# Reading a minibinder's interface with a PBS lyase HEAT-like repeat

The binder covers a mostly helical surface on a PBS lyase HEAT-like repeat protein from Methanomicrobiales. Aromatic and methionine side chains lie there among charged and polar ones, facing two helices of the 84-residue minibinder.

Target sequence: MPETHYKRLVSCDKAEKCSVALDLAKIGKPAYQYIVQSLADENEWVRMFMAEALGNIGDAQALPNLLPLLKDEDQMVRFMAAESLGNLGSKDAIPYLEEVCREDNCFVRVSAEEAIEKILK

Starting binder: PSEAEIVAIVRRFAEALVDFARRIKKKGKTPEQREAAIDVLRELLEQFLDFVKDDNSPPVLAIKQWVKDELQKLIDELEELLAQ

Folding the sequences together gives this model.
Amino acid sequence: MPETHYKRLVSCDKAEKCSVALDLAKIGKPAYQYIVQSLADENEWVRMFMAEALGNIGDAQALPNLLPLLKDEDQMVRFMAAESLGNLGSKDAIPYLEEVCREDNCFVRVSAEEAIEKILK
Amino acid sequence: PSEAEIVAIVRRFAEALVDFARRIKKKGKTPEQREAAIDVLRELLEQFLDFVKDDNSPPVLAIKQWVKDELQKLIDELEELLAQ
Repeated sequence: MPETHYKRLVSCDKAEKCSVALDLAKIGKPAYQYIVQSLADENEWVRMFMAEALGNIGDAQALPNLLPLLKDEDQMVRFMAAESLGNLGSKDAIPYLEEVCREDNCFVRVSAEEAIEKILK
Repeated sequence: PSEAEIVAIVRRFAEALVDFARRIKKKGKTPEQREAAIDVLRELLEQFLDFVKDDNSPPVLAIKQWVKDELQKLIDELEELLAQ
């Protein structure tokens, strides 16, 4: 069933894309590969929801997929990527989160700060 | 998709958006963070209304009003905290 949801996401309008992304997020780990593929979607809401889903799955192998999203053009995607890196718990993310704390706006920075705290606890 | 399916999609997206808005509000612990959260919540509302701007059916209008009310409640709470 994850493949069917992914095909709808690729060919759907904006509203339907968001609904399908939420379905993939609810499926979780069985949809992992489709969630990762959707991190490149043109729709920032899809990217944000898929970043959140990887954080909720919590599999450390998602680290290389989440790190680039810290430089996403959309601030809500950057916010969610930082939060999800905190959920993954990998100390390897800390230098990248520290860069966010130095260079991003207040909204995204708070997420990166909390992520670092979560990783170090 | 049927009209009922469209409404269900919009409702589901609206619910996810309001849940995200509540998370944004909770990040506002300092005055600077509260001001940033208010700005983001207003932006979020504008993006949602633009997303559904072409649908004026009664059930979608109700969803629009619900989102407005929920986000405004969060903004009001942050403004009250800033006034203290």

No binding measurements enter here: every structure and outcome is a computed prediction. Each candidate adds mutations to the incumbent, the best binder so far, and is compared with it. Residues belong to the binder unless identified as the target's.

## 1. R23Y+V40T

Does R23Y+V40T bind the target less well than the starting design?

Prediction: Yes, far less well. R23 forms salt bridges with target E52 and E83, whereas Y23 lies against target F79 and hydrogen-bonds to E83. K27 also loses its bridge to target E83. T40 keeps target F107 and adds M76. Tyrosine's bulk or threonine's hydroxyl among nonpolar neighbors may be responsible.

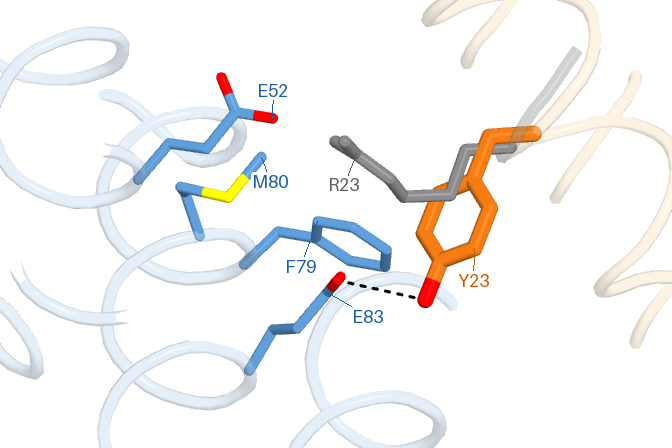
R23Y beside target E52, F79 and E83, with the old side chain gray, the new one orange and target residues blue. Throughout, dashed lines are the polar contacts of just the one model drawn; the text counts only contacts that most of the models share.

## 2. R12K+L17A

Does R12K+L17A damage binding?

Prediction: It does, severely. In the incumbent, R12 hydrogen-bonds to target S19 and pairs with target D23, while L17 rests on target W45. The candidate cannot be placed reliably, so its contacts are unknown. Lysine's reduced hydrogen-bonding capacity or alanine's small size could matter.

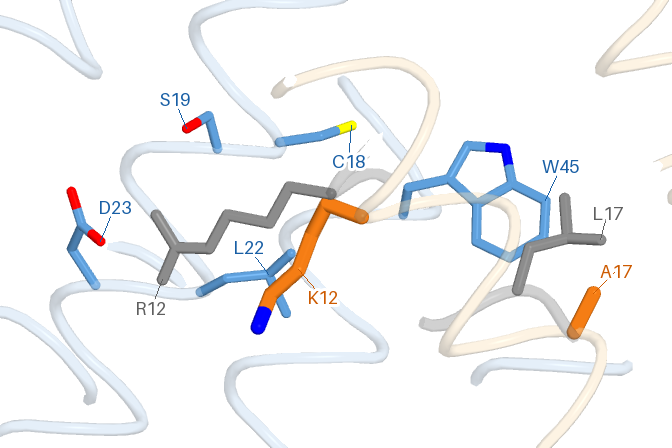
R12K+L17A overlaid on the incumbent's pose, near target S19, D23 and W45.

## 3. I9Y+R12Q

Would I9Y+R12Q hurt how this binder sticks?

Prediction: No, it should help, and this becomes the incumbent. Y9 covers target A15, E16 and S19, as isoleucine does. Q12 keeps a hydrogen bond to target S19 and replaces the salt bridge to target D23 with another. A neutral amide apparently suits this polar patch, though neither mutation can be credited alone.

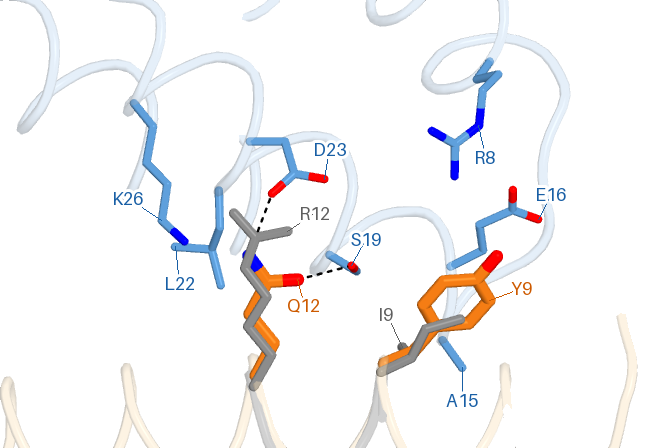
I9Y+R12Q beside target A15, E16, S19 and D23.

## 4. Y9R+F51E

Does Y9R+F51E bind less well than the incumbent?

Prediction: No, about as well, so the incumbent stays. R9 gives up target A15 and forms a salt bridge with target E16, but approaches the target's positive R8. E51 also leaves target A15 and hydrogen-bonds to target N43. Gains and losses may cancel.

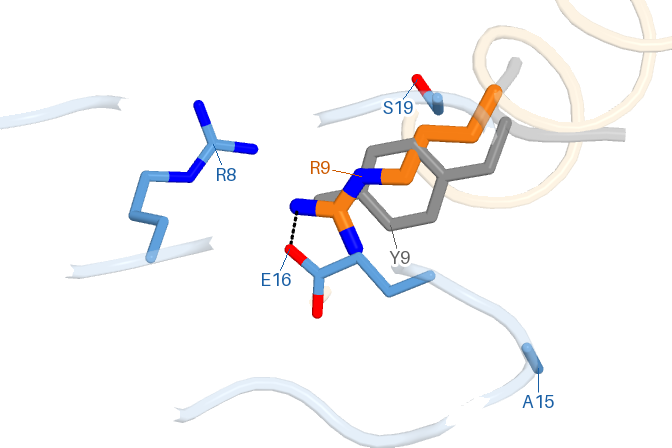
Y9R beside target R8, A15, E16 and S19.

## 5. F13Y+A36V

Is binding damaged by F13Y+A36V?

Prediction: It is; binding suffers greatly. F13 sits against target C18, W45 and F49, and Y13 loses F49. V36 reaches target F107 as well as C106. The hydroxyl may fit poorly in a nonpolar site, or valine may crowd its neighbors.

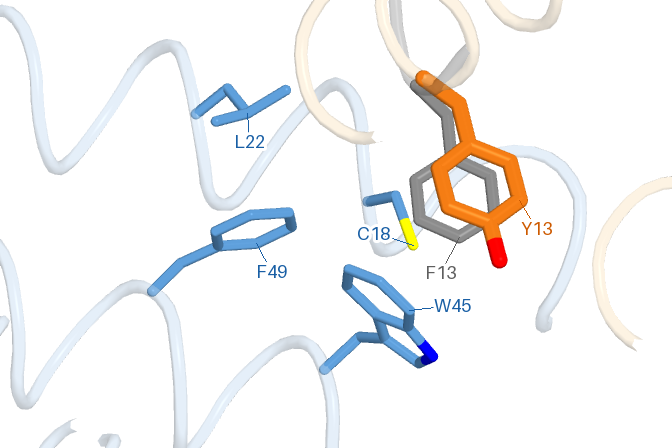
F13Y beside target C18, W45 and F49.

## 6. E32M+F51I

Would E32M+F51I loosen the binder's hold?

Prediction: No, likely no real effect. M32 touches target C106 just as glutamate does. I51 keeps target K14 and A15 but loses C18, while Q47 gains a hydrogen bond to target W45. Position 51 seems not to need a ring.

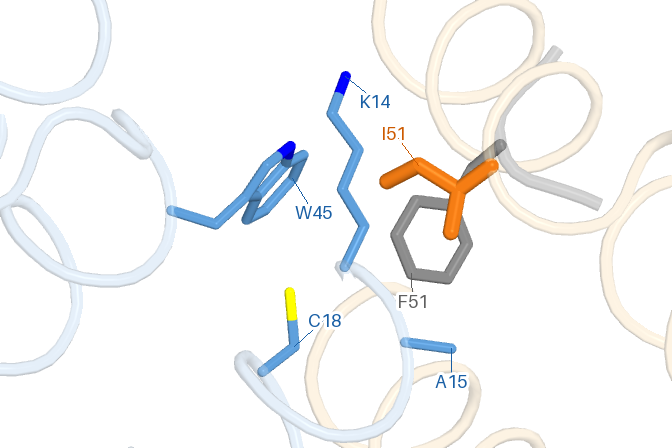
F51I beside target K14, A15 and C18.

## 7. L17V+F51V

Does L17V+F51V bind less well than the incumbent?

Prediction: No, it binds better, and both mutations join I9Y+R12Q in the new incumbent. V17 retains target W45. V51 keeps target K14 and exchanges A15 and C18 for W45. Elsewhere, Y9 gains a hydrogen bond to target R8, and D54 a salt bridge to target K14. The smaller side chains may let the helices settle more favorably.

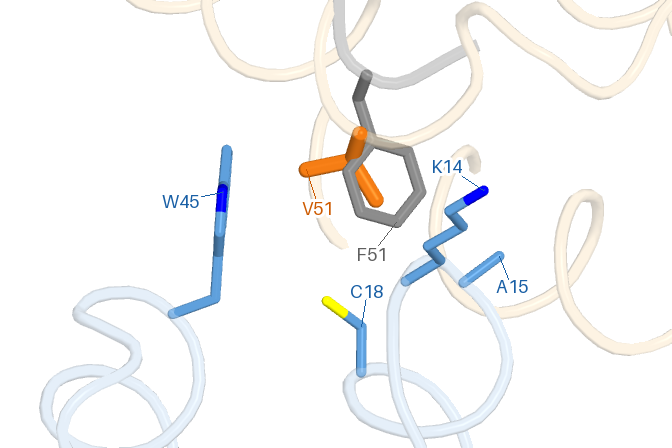
F51V beside target K14, A15, C18 and W45.

## 8. Y9S+F20W

Does Y9S+F20W impair binding?

Prediction: It does, by a wide margin. S9 loses the hydrogen bond to target R8 and only grazes the patch that tyrosine covers. W20 keeps target M48 and M80 but leaves M76 and F79 for W45, F49 and a hydrogen bond to E52. Lost packing at 9 or excess bulk at 20 could explain the drop.

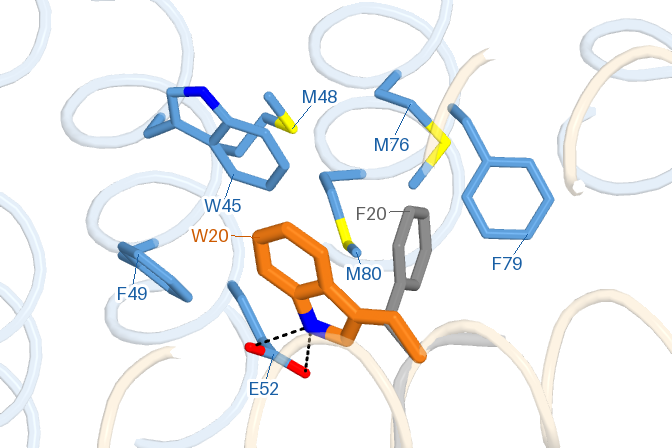
F20W among target W45, M48, F49, E52, M76 and F79.

## 9. K27E+A36L

Would K27E+A36L hurt attachment to the target?

Prediction: Yes, badly. K27 lies along target F79 and V110 and bridges to E83 and E114. E27 loses all of this and brings a negative charge near target E114. Repulsion is a plausible cause, although L36, which adds target F107 to its C106 contact, may also be too large.

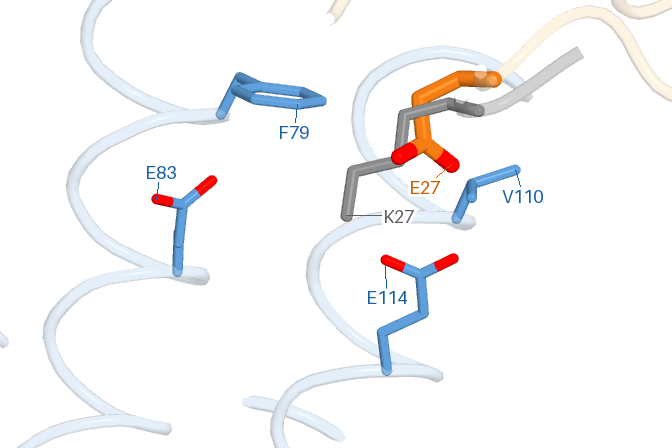
K27E beside target F79, E83, V110 and E114.

## 10. Q12S+Q47I

Is Q12S+Q47I a weaker binder than the incumbent?

Prediction: Yes, it is weaker. S12 lacks glutamine's hydrogen bonds to target S19 and D23 and scarcely reaches the surface. I47 stays on target W45, but V51 loses that contact. Serine is probably too short for this site.

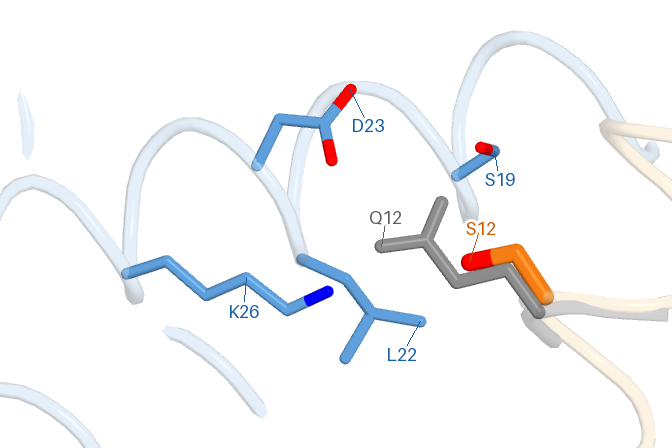
Q12S beside target S19, L22 and D23.

## 11. F20L+K53E

Does F20L+K53E damage binding?

Prediction: It doesn't; binding is stable. L20 holds target M48 and M76 while releasing F79 and M80, and I24 picks up target M76. Loop position 53 has no lasting target contact either way. Leucine seems to preserve enough hydrophobic packing.

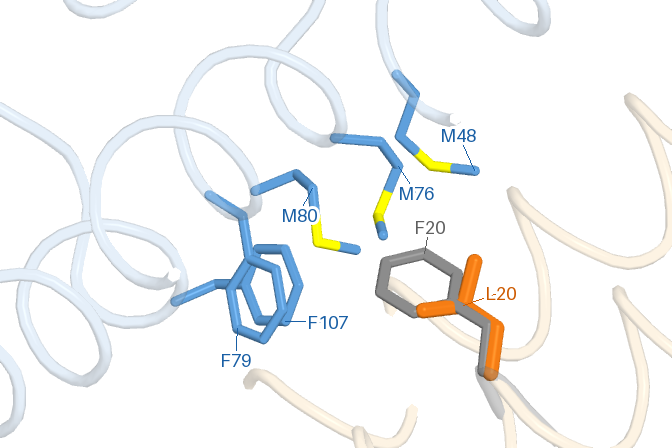
F20L among target M48, M76, F79 and M80.

## 12. Y9E+F13Y

Would Y9E+F13Y weaken the binder's grip?

Prediction: Yes, it should hurt a great deal. E9 replaces the hydrogen bond to target R8 with a salt bridge but sits near the target's negative E16. Y13 hydrogen-bonds to target W45 and again loses F49. A second large drop casts suspicion on F13Y without isolating it.

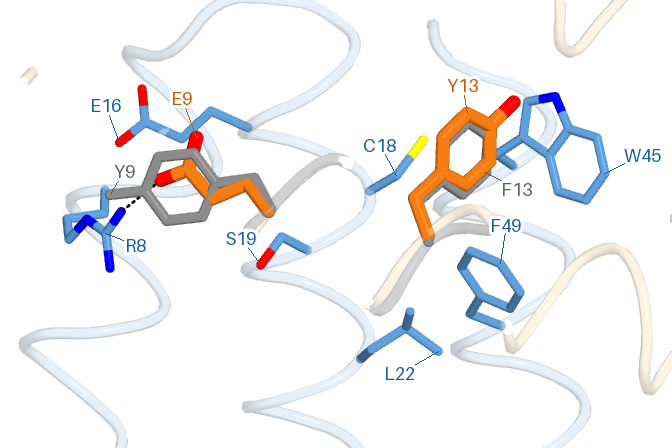
Y9E+F13Y beside target R8, E16, W45 and F49.

## 13. A16Y+L44F

Does A16Y+L44F bind less well than the incumbent?

Prediction: No, just about as well. Y16 keeps target L22 and F49, adding M48 and a hydrogen bond to E52. F44 keeps target W45 and M76 and also adds M48. K27 loses its bridge to target E83, perhaps offsetting the extra packing.

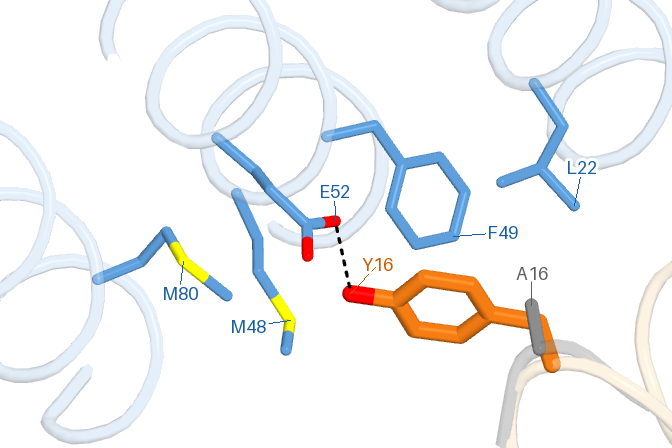
A16Y beside target L22, M48, F49 and E52.

## 14. Y9I+Q47K

Is Y9I+Q47K harmful to binding?

Prediction: It isn't; binding holds steady. I9 still covers target A15, E16 and S19 but cannot hydrogen-bond to R8. K47 remains on target W45 and adds salt bridges to target E44 and D74, which may compensate.

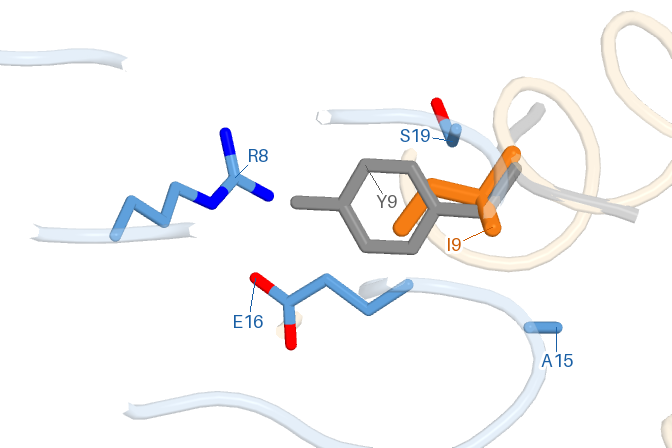
Y9I beside target R8, A15, E16 and S19.

## 15. R23H+E32G

Would R23H+E32G hurt how the binder sticks?

Prediction: No, little should change. H23 trades the salt bridges to target E52 and E83 for contact with F79 and a hydrogen bond to E83. G32 hardly meets target C106. Neither original side chain appears essential.

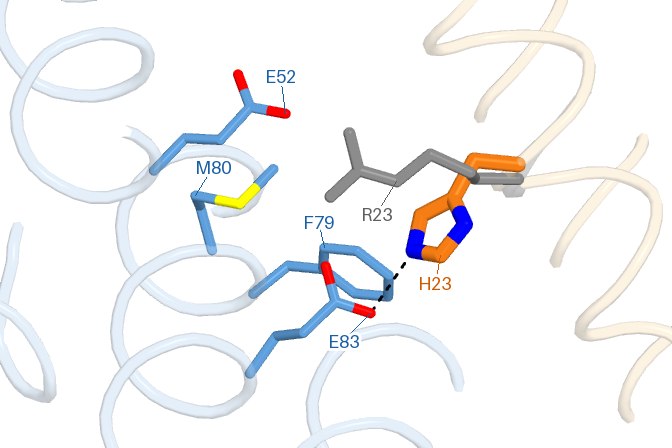
R23H beside target E52, F79 and E83.

## 16. A4E+F20L

Does A4E+F20L bind more weakly than the incumbent?

Prediction: No, about equally. Neither residue at position 4 engages the target consistently. L20 again keeps target M48 and M76 and gives up F79 and M80, supporting the inference that leucine suffices.

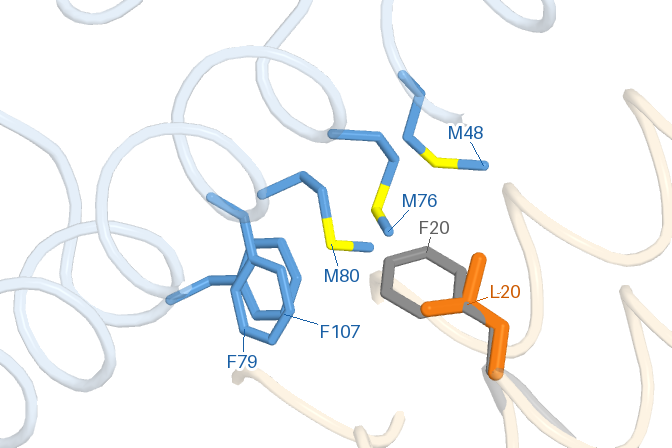
F20L beside target M48, M76, F79 and M80.

## 17. Q12R+F20L

Does Q12R+F20L compromise binding?

Prediction: It doesn't; binding is much the same. L20 behaves as before. R12 replaces glutamine's hydrogen bonds with a salt bridge to target D23, a gain possibly tempered by the target's nearby positive K26.

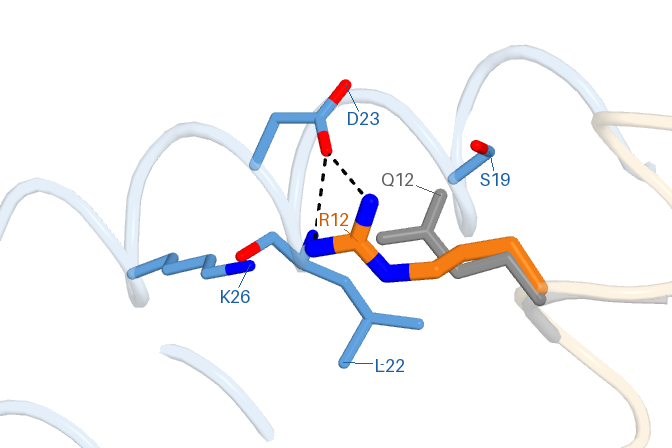
Q12R beside target S19, D23 and K26.

## 18. R23I+Q47I

Would R23I+Q47I hurt binding?

Prediction: No, probably no real effect. I23 rests on target F79 without arginine's salt bridges. I47 touches target M76 as well as W45, and K29 gains a bridge to target E114. Lost charge at 23 therefore seems insufficient to explain candidate 1.

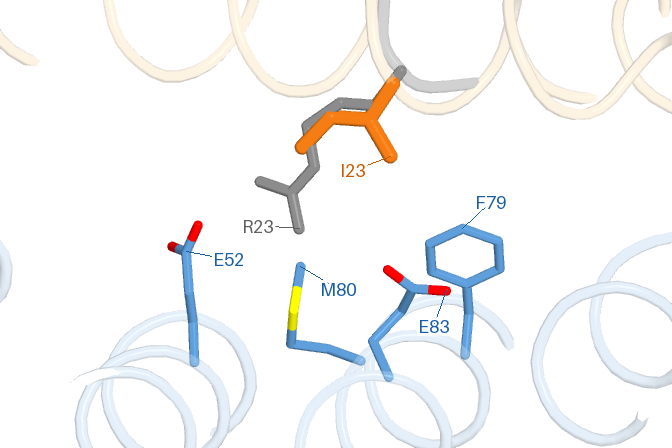
R23I beside target E52, F79 and E83.

## What this target wants from a binder

The best design is candidate 7, carrying I9Y+R12Q+L17V+F51V, with predicted binding far better than the start's.

Final binder: PSEAEIVAYVRQFAEAVVDFARRIKKKGKTPEQREAAIDVLRELLEQFLDVVKDDNSPPVLAIKQWVKDELQKLIDELEELLAQ

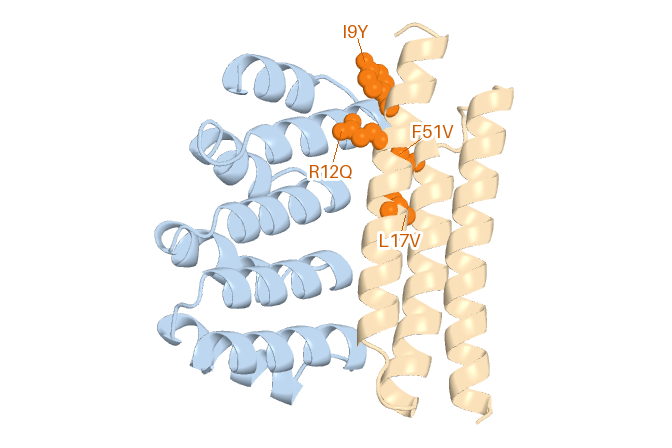
The final complex, with the target pale blue, the binder pale orange and side chains that differ from the start as orange spheres.

The predictions favor a nonpolar center: F13 against target C18, W45 and F49, phenylalanine or leucine at 20 against target M48 and M76, and valines at 17 and 51 on target W45. L44 adds to this patch, while I24 and V40 cover target F107.

Around that center, they favor tyrosine or isoleucine at 9, a long polar side chain such as glutamine or arginine at 12 to reach target D23, and lysine at 27 facing target E83 and E114. Positions 32 and 47 accept varied chemistry, 23 accepts histidine or isoleucine, and 16 and 44 have room for rings without clear gain.

Because mutations come in pairs, the warnings are inferences. The predictions disfavor designs with tyrosine at 13, tryptophan at 20, serine at 9 or 12, larger residues at 36, or glutamate at 9 or 27 beside acidic target residues, as well as the pairs R23Y+V40T and R12K+L17A.